The starting design is a nanobody modelled against a bacterial phosphoribosylaminoimidazole synthetase, with all three CDR loops resting on the target. The structures are computed, and so is every verdict on whether a mutation helps, harms or maintains binding; nothing is measured.

Target sequence: MGNSDETKYSLKVDESYIVYGQHLYRGVLSYLILGNDENLPSWYPAELFEVTDSLLPLEWYYQFYGYENSISAVWGYKELVTIESHHDDLLEREDKAIRIFLKRKKEIDEFSE

Starting nanobody: QGQLVESGGGLVQPGGSLRLSCADAGDDVNGYPMAWYRQAPGKERELVARIGRRGTTYYADFVKGRFTISRDNAKSTLYLQMNSLKPEDTAMYYCARRDEYDLSPDYKYWGQGTRVTVSA

The two are predicted to dock like this:
């Protein structure tokens, strides 16, 4: 097996990661994670991880959009949930979305310490 | 097999309209980041329009409101409505899709293309 799931996902086995958001995408729970050697976050299937801290960051938001939508639910910092375009803008690496993510990442990192 | 298939290209006069379609025979197109690209002979392939997982749309500057990308979830079809066509829009048009968990910024799956010719 030349290309493992670990190689496909820029992650290291047994390393801990902070979760910056969650969503149900096409029926799969996924976490917004900053991978190793990455400056920008990506969505990873939750099944790759074991939860070691069940406490959600303060001031997270939640929305359920219905199962007919490809993203049926989102949990996370305010803009991830309340600004309709932010999810797509972040995935597309739009500058404003990146700046918003980095601000919220700092707040979440400080909460986790 | 998940292969994108474009249709709707053809010969049209300047100022005319065409509607391109893109479907995946083996999967639906709903909830994927997708795009239309075009390539004129001897030129590099260039982005025309993108649509995100949640339907956010993005357009190349040369589009200037003439083209509209959309997705019909009921038909699982991606569209490009092309209005006010100009001779410089003559190109092969390709539909592209990212994988749902691919970390690469590049689109991984491409169709064979549909030809658009704008000629007086």
């Amino acid at each position: 097996m030349g290309n493992s799931d670990e190689t496909k996902y820029s992650l290291k086995v047994d390393e801990s990661y902070i979760v910056y958001g969650q969503h149900l995408y096409r029926g799969v729970l996924s976490y917004l994670i900053l991978g190793n050697d990455e400056n920008l976050p990506s969505w990873y299937p939750a099944e790759l991880f074991e939860v070691t801290d069940s406490l959600l960051p303060l001031e997270w938001y939640y929305q359920f959009y219905g199962y007919e939508n490809s993203i049926s639910a989102v949990w996370g910092y305010k803009e991830l949930v309340t600004i309709e375009s932010h999810h797509d803008d972040l995935l597309e690496r739009e500058d404003k979305a990146i700046r918003i993510f980095l601000k919220r990442k700092k707040e979440i990192d400080e909460f986790s310490e | 097999q998940g292969q994108l298939v474009e249709s709707g290209g053809g010969l049209v006069q300047p100022g005319g309209s065409l509607r391109l379609s893109c479907a995946d025979a083996g999967d639906d197109v709903n909830g994927y980041p997708m795009a239309w690209y075009r390539q004129a002979p001897g030129k590099e392939r260039e982005l025309v329009a993108r649509i995100g997982r949640r339907g956010t749309t993005y357009y190349a500057d040369f589009v200037k409101g003439r083209f509209t990308i959309s997705r019909d979830n009921a038909k699982s079809t991606l569209y490009l409505q092309m209005n006010s066509l100009k001779p410089e829009d003559t190109a092969m048009y390709y539909c592209a899709r990212r994988d749902e968990y691919d970390l690469s910024p590049d689109y991984k799956y491409w169709g064979q293309g549909t030809r658009v010719t704008v000629s007086a």

Numbering runs sequentially along each chain, with no antibody scheme. In CDR1, D27, D28, N30 and Y32 gather around the target's R26. CDR2 lies along an acidic helix, with binder residues 53 to 56 making backbone hydrogen bonds to target D88. The binder's R50 pairs with target E92 and E94, and R98 of CDR3 joins it at E92. Further along CDR3, E100, Y101 and L103 cover a more hydrophobic surface that includes the target's Y25, Y44 and P45. This design is the current lead until a mutant outranks it.

The first mutant combines D27W and R50N, and is predicted to weaken binding greatly. It cannot be placed reliably on the target, so we can only reason from what is removed: D27's salt bridge to target R26 and R50's bridges to target E92 and E94. Neither replacement is charged, and either could be responsible.

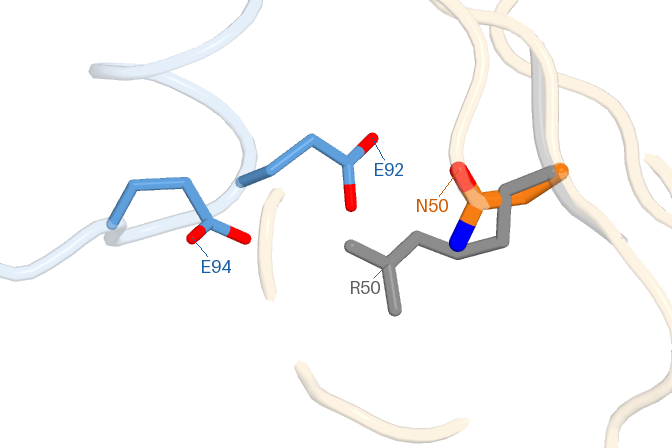
R50N beside target E92 and E94, with the mutant laid onto the earlier pose, the old side chain gray, the new one orange and target residues blue. Dashes in these pictures mark polar contacts in a single prediction; a bond that most other predictions lack is treated as absent in the text.

R54L alone gives a predicted loss. The arginine hydrogen-bonds to target Y65 and lies against I71, H87 and D88. Leucine gives up that side-chain bond and a positive charge near an acidic helix, which may matter, though there is no dependable pose to confirm it.

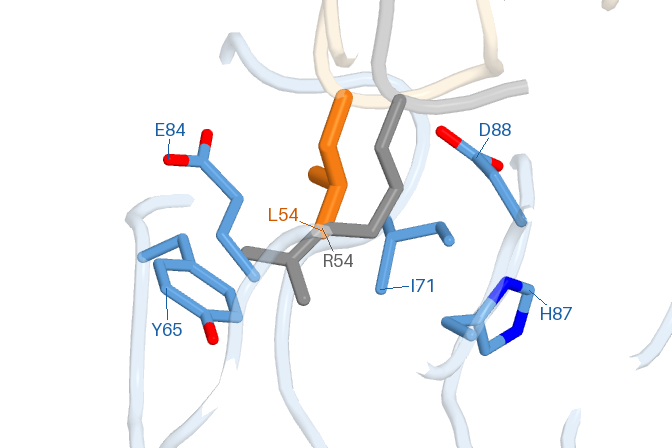
R54L among target Y65, I71, E84, H87 and D88.

Together, N30S, T56S, L103F and K108A bring a large predicted loss. In the current lead, N30 makes a backbone hydrogen bond to target R26, T56 both touches and hydrogen-bonds to target D88, and L103 rests on target Y9 and Y44; K108 has no steady partner. The mutant's placement is uncertain, and the damage cannot be assigned to one mutation.

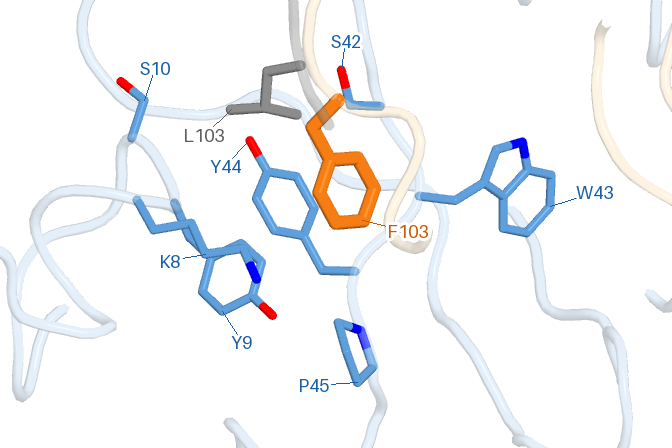
L103F, laid onto the earlier pose, near target Y9, W43, Y44 and P45.

Pairing R53L with R54L is predicted to strengthen binding. L53 keeps the arginine's contacts with target Y25 and L91 and trades H87 and S70 for I71, while L54 sits against target Y65, I71 and H87. Both retain their backbone bonds to target D88. Elsewhere, binder R98 gains a hydrogen bond to the backbone of target L91 and binder E100 gains one to target H23, although D28 and N30 let go of target R26.

Since R54L alone is unfavorable, the effect depends on having changed position 53 too. Perhaps two leucines can settle onto this hydrophobic patch in a way that a leucine beside an arginine cannot. Both are carried forward in the current lead.

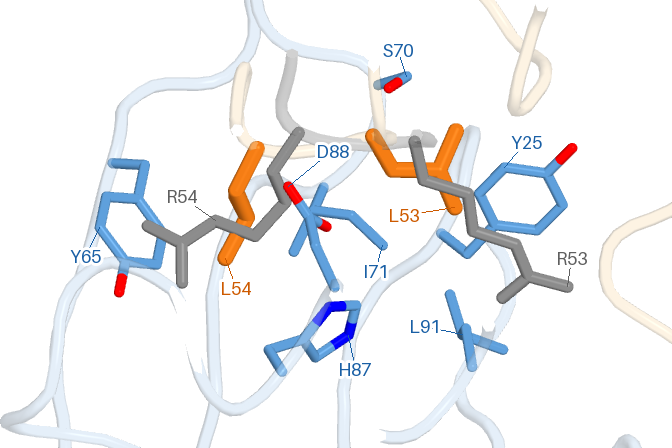
R53L and R54L with target Y25, Y65, I71, H87, D88 and L91.

A mutant carrying G31L, R50W, L54S and Y107R is predicted to weaken binding sharply, and it finds no convincing pose. It adds bulk at G31, whose backbone bonds to target Y25, and shrinks the hydrophobic L54. It also removes R50's salt bridges and replaces Y107, which hydrogen-bonds to target E92. Losing R50 again accompanies a large drop, but again in company.

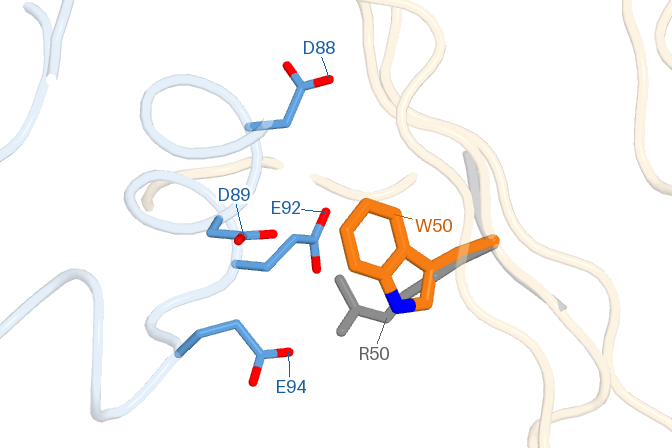
R50W, laid onto the earlier pose, facing target D88, D89, E92 and E94.

Y58Q leaves predicted binding about the same, and is not adopted. The tyrosine leans on target D89 and hydrogen-bonds to it, whereas glutamine only grazes target E94. That contact with D89 therefore seems to contribute little.

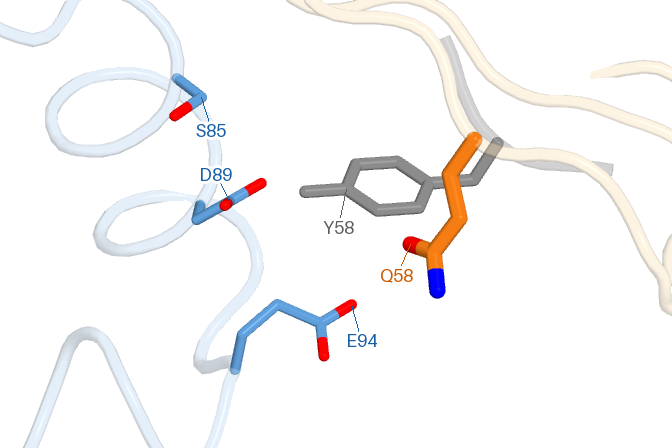
Y58Q near target S85, D89 and E94.

With Y32V, P33K, L53H and P105W, the result is a large predicted loss. Valine cannot reproduce Y32's hydrogen bond to target R26, and histidine brings polarity into L53's hydrophobic site. P33 only brushes target E92 and P105 rests against target R93, but replacing prolines may also alter loop shape. Without a trustworthy pose, these remain possibilities.

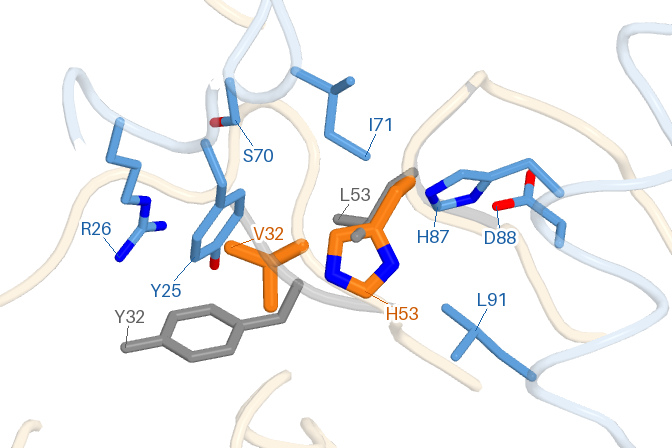
L53H and Y32V with target Y25, R26, I71, D88 and L91.

Y32D is predicted to weaken binding. The tyrosine lies along target R26 and hydrogen-bonds to it; aspartate instead forms a salt bridge there and a hydrogen bond to target Y25. That looks like a fair exchange, but binder D27 loses its own bridge to R26, binder R97 ends up near that same positive charge, and L53 slips off target Y25. The new ion pair apparently displaces an existing one while giving up the ring's contact.

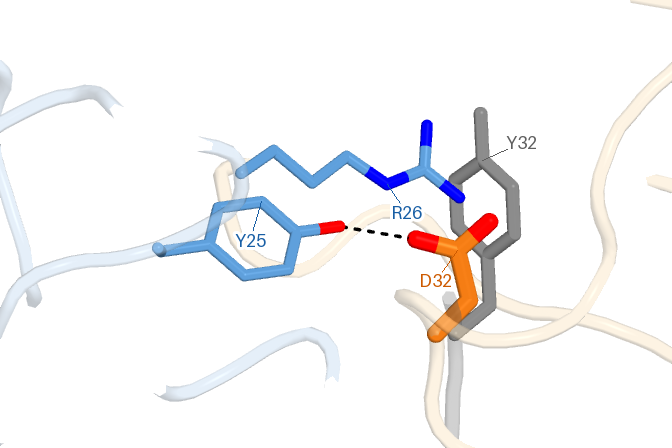
Y32D beside target Y25 and R26.

Combining T56R and Y101W produces a large predicted loss, with no reliable placement. T56 fits closely against target S85 and D88, where arginine may be too long despite its complementary charge. Y101 nestles among target Y25, W43, Y44 and P45 and hydrogen-bonds to target S30; tryptophan is bulkier and lacks the hydroxyl. Either mutation could be at fault.

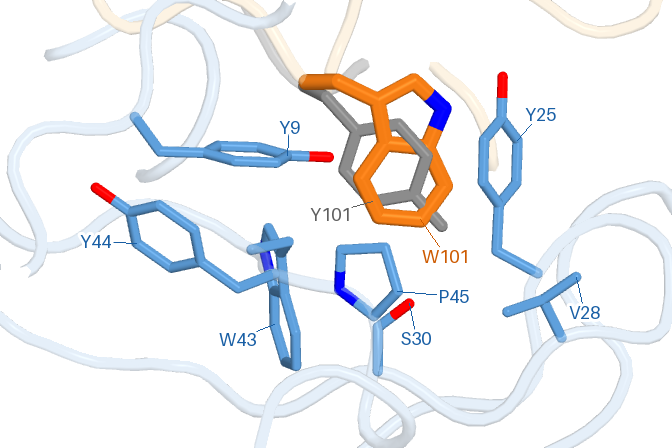
Y101W among target Y25, S30, W43, Y44 and P45.

Y32R with R98K is a predicted loss. R32 puts a positive charge next to target R26, and binder D27's salt bridge disappears. K98 still pairs with target E92 but lacks the arginine's hydrogen bond to the backbone of target L91. Repulsion is a plausible cause, though it cannot be separated from the lysine's effect.

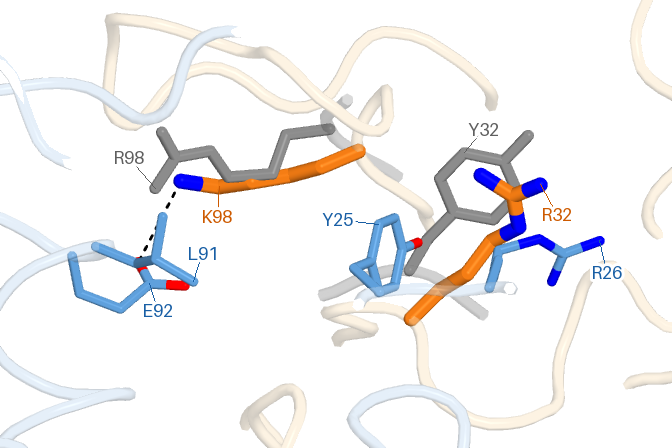
Y32R and R98K with target Y25, R26, L91 and E92.

E100H yields a predicted gain. The glutamate hydrogen-bonds to target H23 and touches Y25 and W43, while histidine lies against target Y25 and L91. Backbone hydrogen bonds also appear from binder Y101 to target S42 and from binder L103 to target R93. A largely neutral residue probably suits this hydrophobic spot on an otherwise acidic surface better than a carboxylate does. This mutant becomes the current lead.

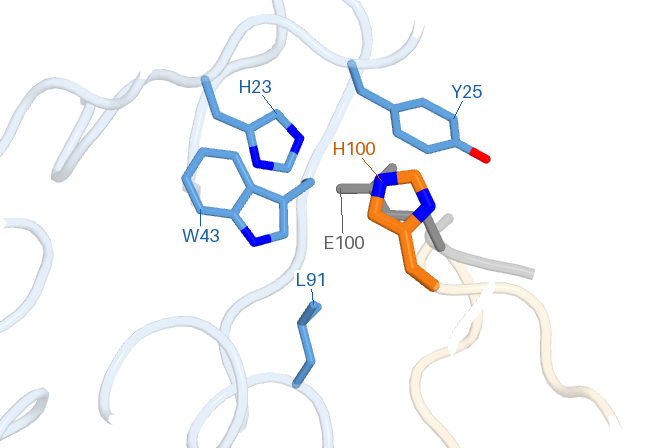
E100H near target H23, Y25, W43 and L91.

N30D is predicted to weaken binding. Both residues make a backbone hydrogen bond to target S70, and the only contact lost is the bond from binder Y101 to target S42. Added negative charge may be unwelcome, but the contacts do not really explain this result.

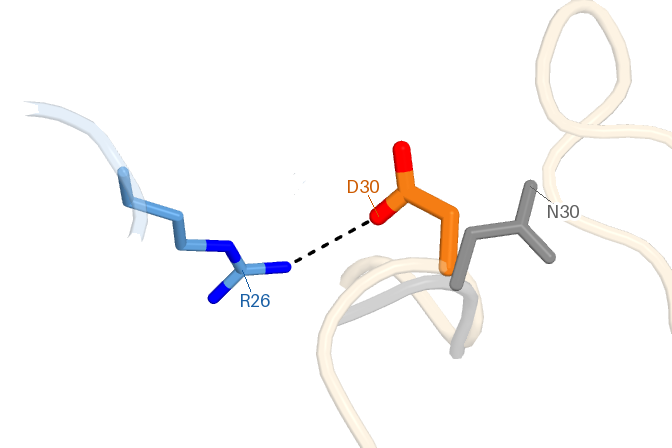
N30D beside target R26.

L53F and L103D together give a predicted loss. Phenylalanine keeps the leucine's partners and adds target H87, so nothing is obviously amiss there. D103 leaves target E38 and R93 to hydrogen-bond with target S10 and Y44, while binder P105 loses its contact with R93 and Y101 its bond to target S42. An aspartate avoiding E38 could be shifting CDR3, although a cost from the larger ring cannot be excluded.

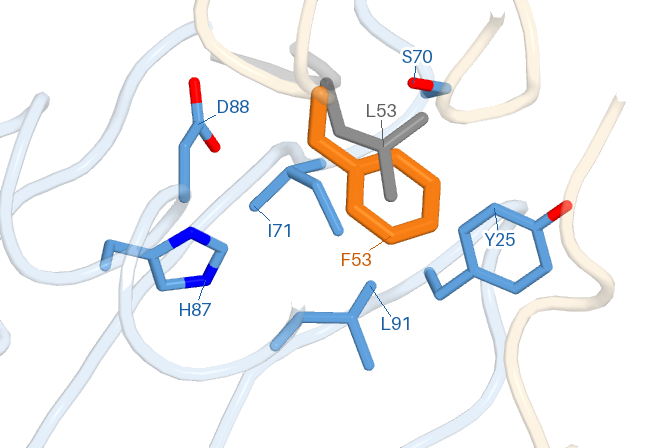
L53F among target Y25, I71, H87, D88 and L91.

The combination of Y58W, H100P, L103R and Y107F is predicted to strengthen binding. W58 keeps a hydrogen bond to target D89 and spreads across D88, D89 and E92. P100 preserves the contacts with target Y25 and L91, suggesting that they do not require histidine. R103 retains the leucine's contacts with target E38 and R93 and adds a salt bridge to E38. F107 gives up the tyrosine's hydrogen bond to target E92. The new ion pair is an attractive explanation, but no mutation is isolated here, and all four pass into the current lead.

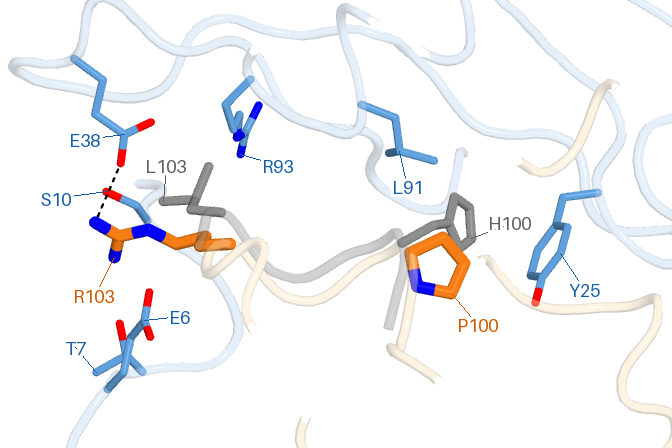
L103R and H100P with target residues including Y25, E38, L91 and R93.

N30L, Y32I, T56N and Y101W cause a large predicted loss. I32 no longer bonds to target R26, and W101 stays in its aromatic site but lacks the tyrosine's hydrogen bonds to target H23 and S30. L30's backbone bond moves from target S70 to R26, and N56 adds contacts with target E84. Meanwhile the salt bridges from binder D27 to target R26 and from binder R50 to target E92 break. The cost appears to be spread across the interface.

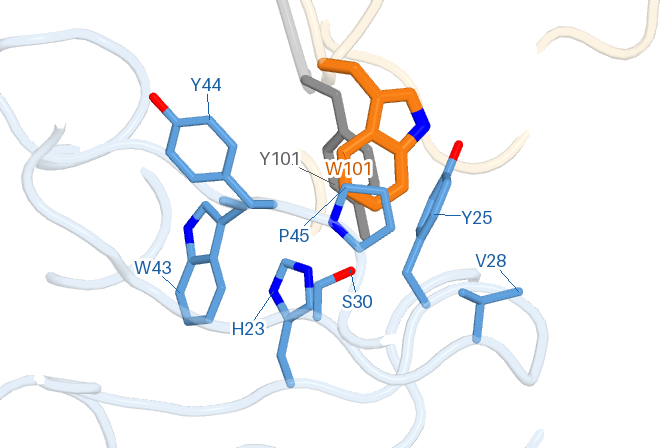
Y101W with target H23, Y25, S30, W43, Y44 and P45.

W58K makes essentially no difference to predicted binding, so the current lead keeps its tryptophan. Lysine replaces the ring's broad contact with a salt bridge to target D89. Taken with Y58Q, this suggests a tolerant position.

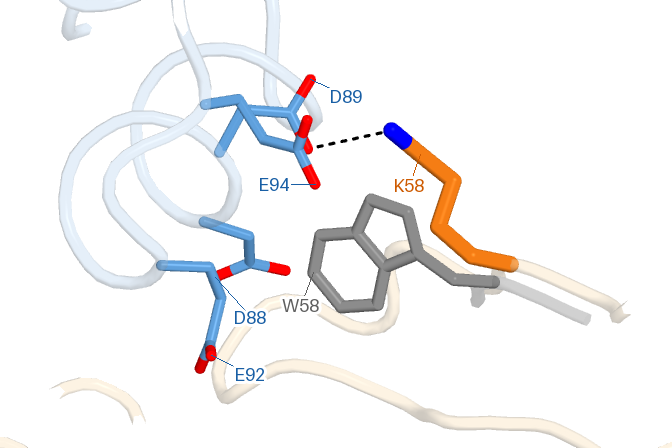
W58K facing target D88, D89, E92 and E94.

The best design overall carries R53L, R54L, Y58W, E100P, L103R and Y107F relative to the start. It represents a large predicted gain, and its interface is modelled with moderate confidence.

Final nanobody: QGQLVESGGGLVQPGGSLRLSCADAGDDVNGYPMAWYRQAPGKERELVARIGLLGTTWYADFVKGRFTISRDNAKSTLYLQMNSLKPEDTAMYYCARRDPYDRSPDFKYWGQGTRVTVSA

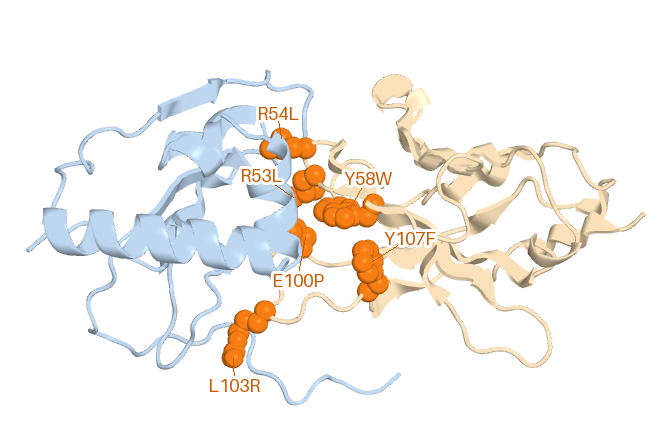
The whole final complex, with the target pale blue, the binder pale orange and side chains that differ from the start shown as orange spheres.

The predictions favor a binder that covers the target's hydrophobic patch and matches the charges around it. That means leucines together at binder positions 53 and 54, against target Y25, Y65, I71 and L91, and proline or histidine in place of glutamate at 100. Beside them, binder G55 and T56 hold target D88, and a tyrosine at 101 offers both a ring for the site around target W43 and a hydroxyl for hydrogen bonding. On the acidic side, the favored design has arginines at 50 and 98 for target E92, with R50 also reaching E94, and at 103 for target E38. The target's R26 is best served by binder D27 and Y32. Position 58 accepts quite different side chains.

The predictions argue against a charged residue at binder position 32, aspartate at 30, and leucine at 54 while 53 remains arginine. Removing R50, replacing T56, R98 or Y101, and placing an acid at 103 also look best avoided, though that evidence comes only from mutants with several changes.